The target is the flagellar FliJ protein from Treponema.

Target sequence: MAKKFSFELQDVLDFRNFEKEQAEAELAKALAVETEIQDKLNNIAGQFIALKKTADTLTDFEDIAAANKHKIFLEYQKEELLKELAQAQLVTAQKREVLAEVMKKTTALEKLKEKQQAAYNEKLNKEENDFIDDLANARASNGMHFHQ

Starting minibinder sequence: SDDARKARELARQIRAKLERVQAIVEYLEEIADSDDPADREEVRLLKARARRILREIAELFKELMGYGGPDDAEVDAMLDSSDEFDQRVEAV

A model of the two together, with the target as the first chain:
Amino acid sequence: MAKKFSFELQDVLDFRNFEKEQAEAELAKALAVETEIQDKLNNIAGQFIALKKTADTLTDFEDIAAANKHKIFLEYQKEELLKELAQAQLVTAQKREVLAEVMKKTTALEKLKEKQQAAYNEKLNKEENDFIDDLANARASNGMHFHQ
Amino acid sequence: SDDARKARELARQIRAKLERVQAIVEYLEEIADSDDPADREEVRLLKARARRILREIAELFKELMGYGGPDDAEVDAMLDSSDEFDQRVEAV
């Protein structure tokens, strides 16, 4: 009479878990792109600080002009990286939304499976307890000893 | 008797199939309100799966009736569950 628990929608759950894994990988890739751009922006900030320190010591007009041209170039690079970051952030937001939708379905299916597993286990425990009680009652009624 | 053993086996099969339909119906009701075309396709496929199992249950009930008739309270409860699930499937 004891049968293994089998979840009717296990095929659906397995497919949704595969989709979830794919969506997690896509989000991780998008976050890695954001991190790469942030690292480049941090490098530009460091270059800007170093340039400013050097420029504060300059007294020759031609040296000051060259430092200003370098500053303008760094500002241009920063602005291009900020545009790239904004685009990468939109991709990350899209990947988060995809993952959230798949997780709603996997969570619903996992909760349903857990509920049915618990009901199955409770049914098994009741059957075992009823069988043991029947043996104890039969033994007490007849004075017979039941071997395990 | 051999008939009593077969009737108990049929009843066990019906209960197992009702549990399978219950899972399908509960999930269908979770995604019933979605407008996503993929979810609407999944609803159509799972309704078809539930209808097939409900037809199998109906055939098992016909076979079970041949052994003992419908006076068993457990058989009546299973019939009520089957009717309820059929209505819930069609409502989705």

Every structure and every effect on binding described here is a computer prediction, not a measurement.

## Variant 1: D39E

Problem: D39, in the binder's second helix, forms a salt bridge with target K105. What happens when D39E lengthens the side chain but keeps its charge?

Solution: Predicted affinity falls sharply, and no reliable binding arrangement emerges. The reach of the acid probably matters here, beyond its charge. The starting sequence remains the working design.

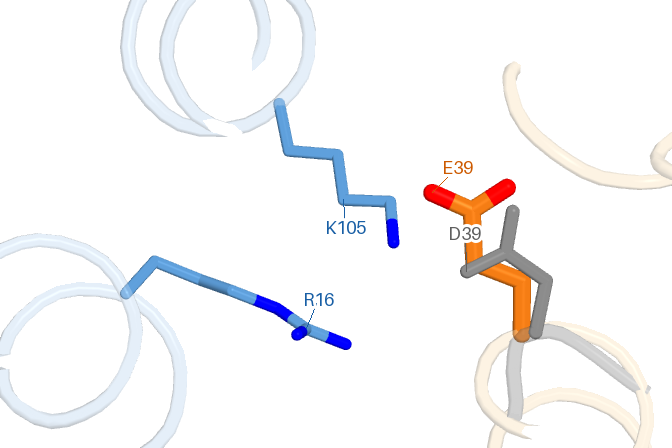
D39E beside target R16 and K105, with the old side chain in gray, the new one in orange and target residues in blue. Dashes in these pictures mark polar contacts in a single prediction; the description keeps to bonds found in a majority of the models.

## Variant 2: R15D+E42I

Problem: Binder R15, in the first helix, lies near the similarly charged target K123, while binder E42, in the second, pairs with target R16. How does R15D+E42I fare?

Solution: Predicted affinity rises, and both substitutions enter the working design. D15 forms a salt bridge with target K123, and I42 rests against target V12 and F15. Elsewhere, binder D36, A38 and L46 gain contacts with target K105, F15 and L9, respectively. Turning repulsion into attraction and covering a hydrophobic patch could both help, but their contributions cannot be separated.

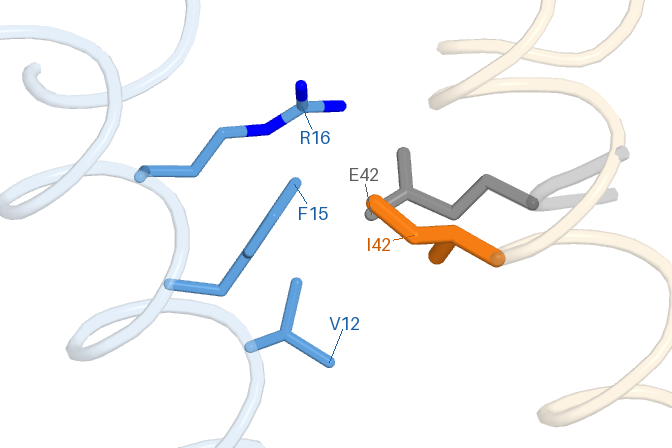
E42I with target V12, F15 and R16.

## Variant 3: E30D

Problem: E30, in the binder's first helix, only grazes target A108. Does shortening it with E30D matter?

Solution: Predicted affinity is about the same, and the working design keeps E30. D30 makes no lasting contact, and binder Y27 loses its hydrogen bond to target R16. Neither acid seems to contribute much at this position.

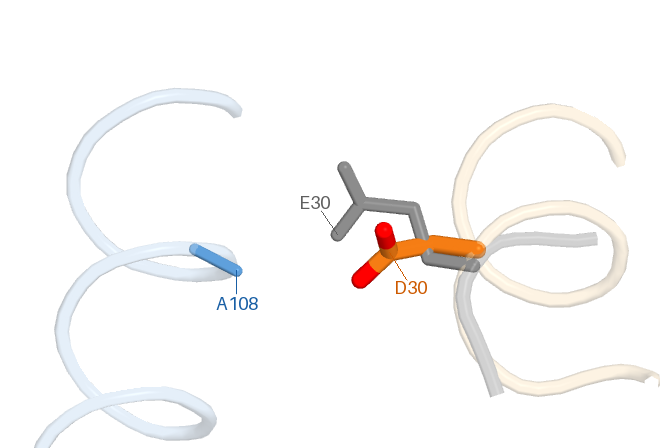
E30D next to target A108.

## Variant 4: Y27F+I42V

Problem: Y27, in the binder's first helix, lies against target L9, V12 and L109 and hydrogen-bonds to target R16. Binder I42 covers target V12 and F15. What follows when Y27F+I42V trims both?

Solution: Predicted affinity falls steeply, and the pair is dropped. The complex cannot be modelled with confidence, so contacts give no explanation. The missing hydroxyl, the smaller hydrophobic side chain at position 42, or both could be responsible.

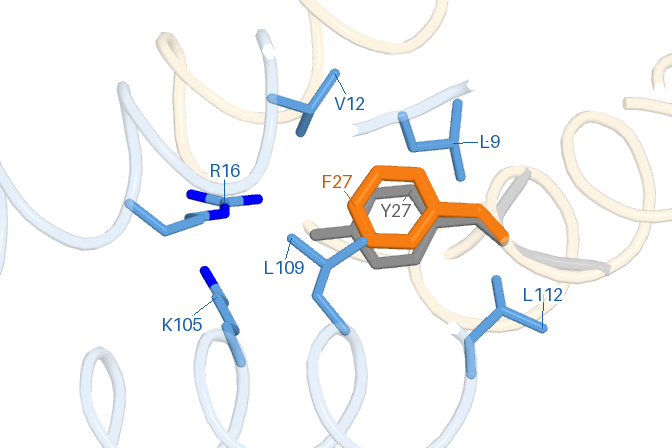
Y27F among target L9, V12, R16, K105, L109 and L112.

## Variant 5: Y27V+L46F

Problem: Binder Y27 and L46, the latter in the second helix, both touch target L9 and V12. What does Y27V+L46F do by removing a ring from one helix and adding one to the other?

Solution: The result is a large fall in predicted affinity, with no dependable placement of the binder. Valine may leave a gap, or phenylalanine may crowd the patch, though neither is tested alone. The working design is unchanged.

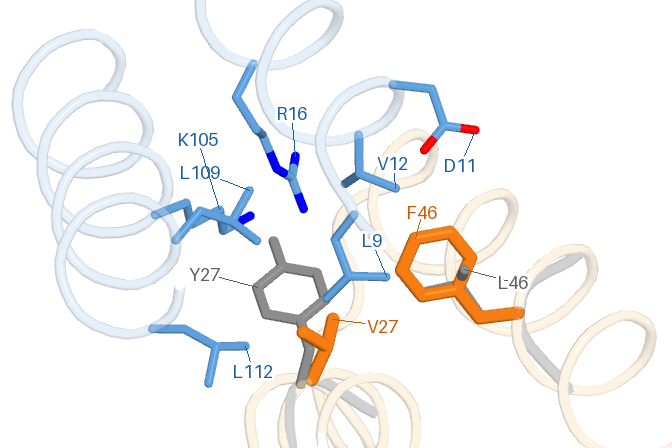
Y27V+L46F with target residues including L9, V12, R16 and L109.

## Variant 6: I42L+R49H

Problem: Binder I42 sits on target V12 and F15. Farther along the second helix, binder R49 forms salt bridges with target E8 and D11 and a hydrogen bond to the E8 backbone. What is the effect of I42L+R49H?

Solution: Predicted affinity falls far below that of the working design, which stays as it is. No convincing complex is found. Histidine is shorter than arginine and mostly neutral, so it probably cannot serve both acids. The effect of leucine's different branching remains unknown.

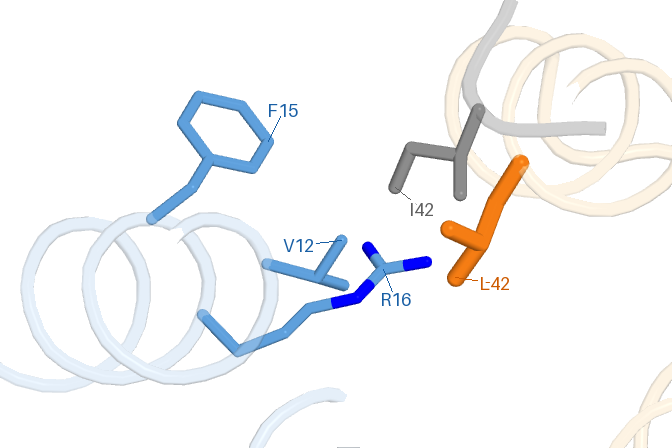
I42L beside target V12, F15 and R16.

## Variant 7: L46A

Problem: Binder L46 nestles against target L9 and V12. How does the design respond when L46A leaves just a methyl group?

Solution: Predicted affinity falls sharply, so L46 stays. A46 holds no stable contact with the target. Because this substitution comes alone, it suggests that leucine's reach into the hydrophobic patch is a major support for the interface.

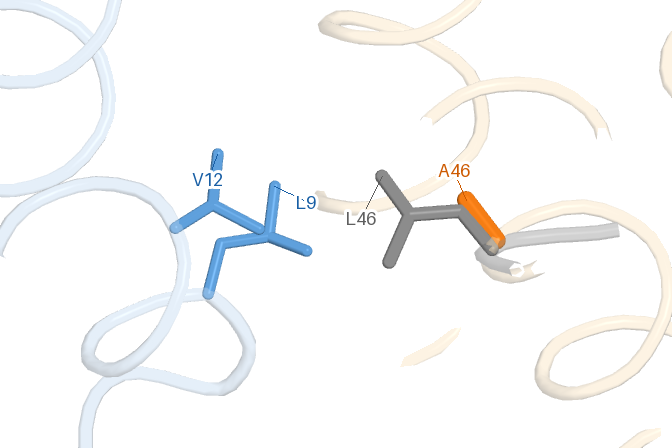
L46A with target L9 and V12.

## Variant 8: E19S

Problem: Binder E19, in the first helix, makes a salt bridge with target K123. What does the small, neutral side chain of E19S do here?

Solution: It raises predicted affinity, and S19 joins the working design. Serine hydrogen-bonds to target K123 in place of the salt bridge. The contacts alone do not explain the gain. Perhaps, with binder D15 already paired to that lysine, a second acid adds little and repels its neighbour one helical turn away.

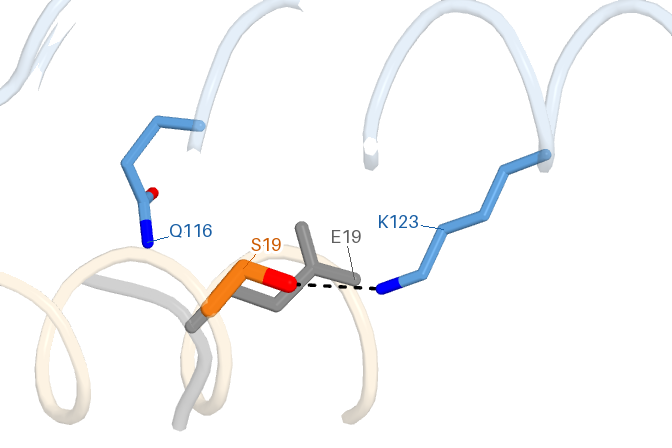
E19S near target Q116 and K123.

## Variant 9: S81L

Problem: S81, in the binder's third helix, has no persistent contact with the target. Does the larger, hydrophobic side chain of S81L make a difference?

Solution: Predicted affinity holds roughly steady, and the substitution is not kept. L81 does not engage the target either, probably because the position is too far from it.

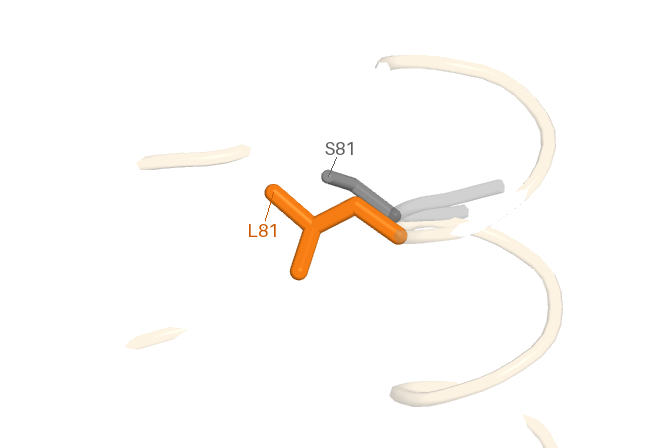
S81L, with no target residue close enough to be drawn.

## Variant 10: Q22W+R49H

Problem: Q22, in the binder's first helix, brushes target K115 and Q116, while binder R49 holds target E8 and D11. What comes of Q22W+R49H?

Solution: Predicted affinity falls a long way, and neither substitution is carried forward. The binder's position on the target becomes uncertain. R49H is a suspect because it also appears in variant 6, but the bulky tryptophan cannot be judged from this pair.

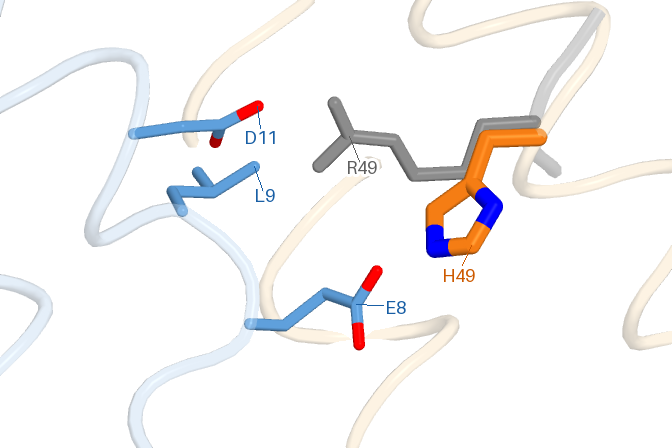
R49H beside target E8, L9 and D11.

## Variant 11: Y27W

Problem: Binder Y27 contacts target L9, V12 and L109, and its hydroxyl reaches target R16. How does the larger aromatic side chain of Y27W compare?

Solution: A steep fall in predicted affinity leaves Y27 in the working design. There is no trustworthy complex to inspect, but tryptophan's double ring may not fit the space tyrosine occupies. Being aromatic is apparently not enough here.

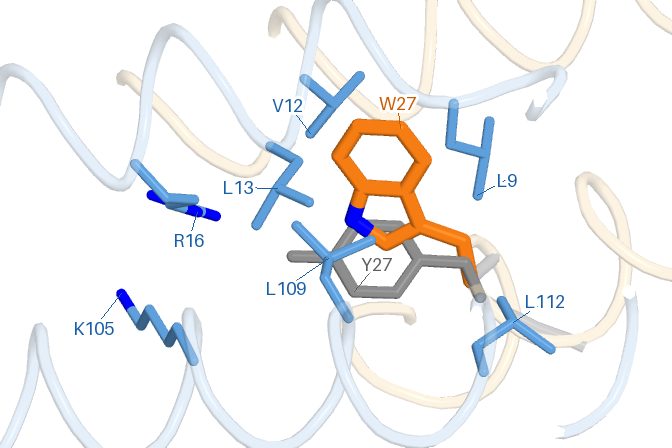
Y27W among target residues including L9, V12, L13, R16 and L109.

## Variant 12: R49H

Problem: Binder R49 pairs with target E8 and D11 and hydrogen-bonds to the E8 backbone. What does R49H do by itself?

Solution: Predicted affinity falls sharply, with no well-defined complex, and R49 is retained. Histidine probably lacks the length and charge that this acidic site needs. This substitution could account for the losses in variants 6 and 10, although that does not show that I42L or Q22W is harmless.

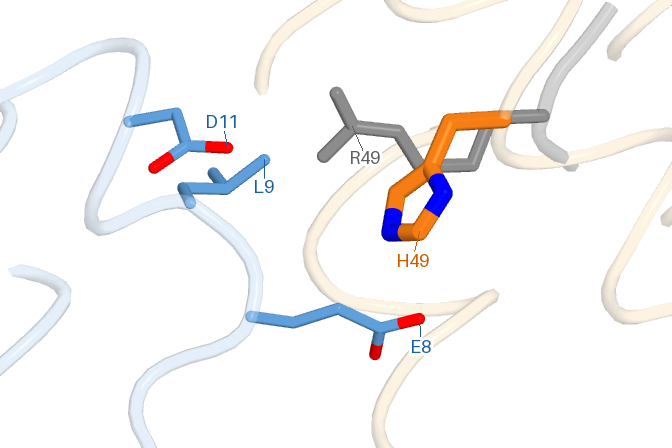
R49H with target E8, L9 and D11.

## Variant 13: R20I

Problem: R20, in the binder's first helix, lies along target E8 and forms a salt bridge with it. What happens when R20I makes this position hydrophobic?

Solution: Predicted affinity falls, so the working design keeps R20. I20 still touches target E8 but cannot pair with its charge. That glutamate also loses its contact with binder I24 and its salt bridge with binder R49. Binder S19, I24 and Y27 gain contacts with target Q116, L9 and L112, respectively, but these apparently do not offset the losses around E8.

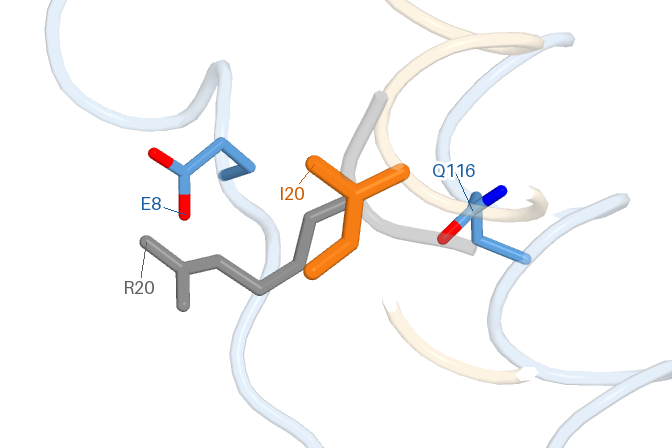
R20I with target E8 and Q116.

## Variant 14: D39E

Problem: In the current working design, binder D39 forms salt bridges with both target R16 and K105. How does D39E fare in this setting?

Solution: As in variant 1, predicted affinity falls steeply and the binder cannot be placed reliably. D39 stays. The same result in two backgrounds strengthens the inference that an extra methylene group misplaces the charge or crowds the site.

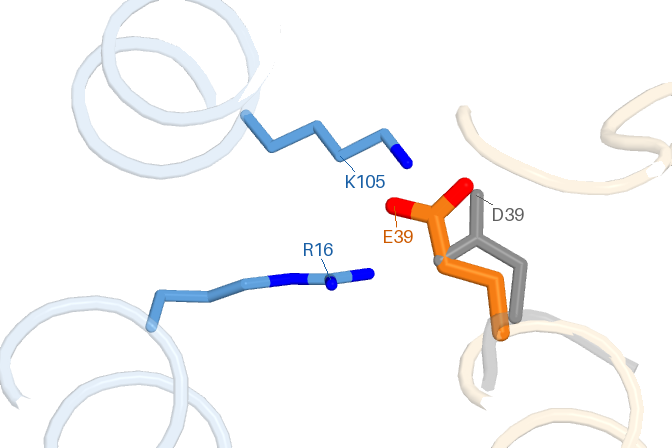
D39E near target R16 and K105.

## Variant 15: E30F

Problem: Binder E30 makes only glancing contact with target A108. What follows when E30F replaces the acid with an aromatic ring?

Solution: Predicted affinity rises, and F30 becomes part of the working design. The ring lies against target K104, K105 and A108. Binder Y27 gives up target V12 but gains contact with target A108 and a hydrogen bond to the K105 backbone, while binder S19 adds a backbone hydrogen bond with target Q116. Lysines have long hydrocarbon stems beneath their charged tips, and together with alanine these probably give the ring a nonpolar surface to cover.

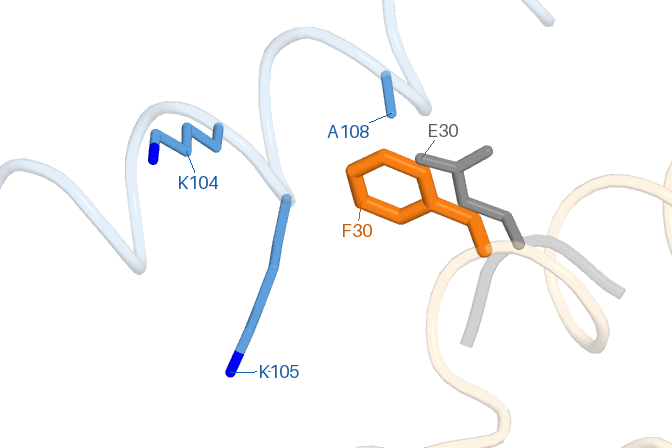
E30F with target K104, K105 and A108.

## Variant 16: I53R

Problem: I53, in the binder's second helix, just reaches target E8. What does adding a positive charge through I53R do?

Solution: Predicted affinity hardly moves, and I53 stays. R53 forms a salt bridge with target E8, but binder R49 loses its own, and binder S19 loses its hydrogen bond to target K123. The new arginine seems to replace an existing interaction without adding to the total.

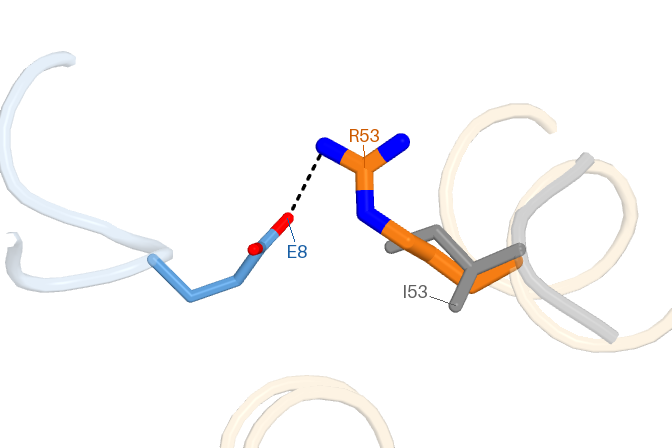
I53R beside target E8.

## Variant 17: A38T

Problem: A38, in the binder's second helix, rests against target F15. How does the larger, more polar side chain of A38T perform?

Solution: There is no appreciable change in predicted affinity, and the working design keeps A38. T38 still touches target F15. Binder D36 is no longer close to the similarly charged target E19, while binder R49 loses its packing against target E8. These changes may cancel, or may simply matter little.

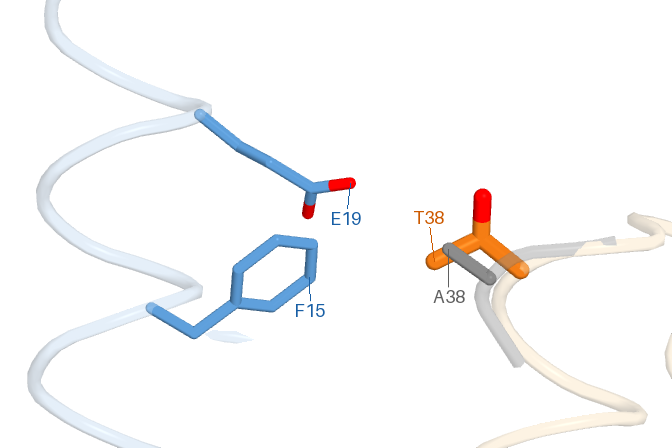
A38T near target F15 and E19.

## What the predictions favor

The best design overall is variant 15, which carries R15D+E19S+E30F+E42I and has a predicted affinity far above that of the starting design.

Final sequence: SDDARKARELARQIDAKLSRVQAIVEYLEFIADSDDPADREIVRLLKARARRILREIAELFKELMGYGGPDDAEVDAMLDSSDEFDQRVEAV

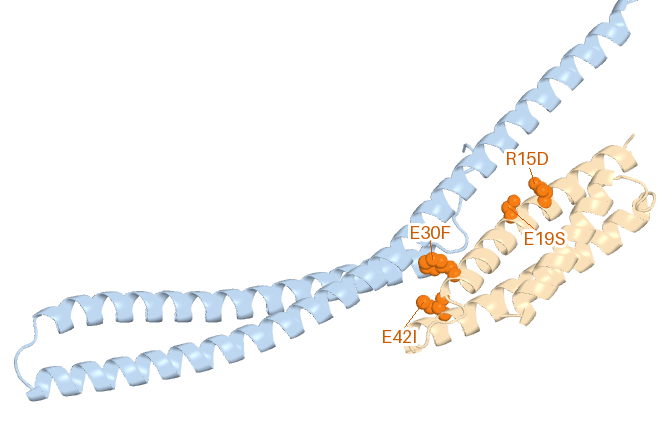
The whole final complex, with the target in pale blue, the binder in pale orange and the side chains that differ from the start as orange spheres.

The predictions favor a binder whose first two helices cover the target's nonpolar surface with closely fitted side chains. That means tyrosine at 27 against target L9, A108 and L109, leucine at 46 against target L9 and V12, and phenylalanine at 30 across target K104, K105 and A108. Isoleucine at 42 covers target V12 and F15, though its benefit is seen only together with R15D.

Around this core, they favor complementary charges of suitable length. Binder arginines at 20 and 49 face target E8, with R49 also reaching target D11, and a short aspartate at binder position 39 meets target R16 and K105. Near target K123, the preferred binder combination is aspartate at 15 with a small, neutral serine at 19.

The binder changes to avoid are lengthening D39, enlarging Y27 to tryptophan, shrinking L46 to alanine and removing the charge of R20 or R49, each of which lowers predicted affinity by itself. Paired substitutions that remove Y27 are also disfavored. The predictions show little to gain from another arginine beside target E8, a threonine at binder position 38 or a leucine at the distant binder position 81.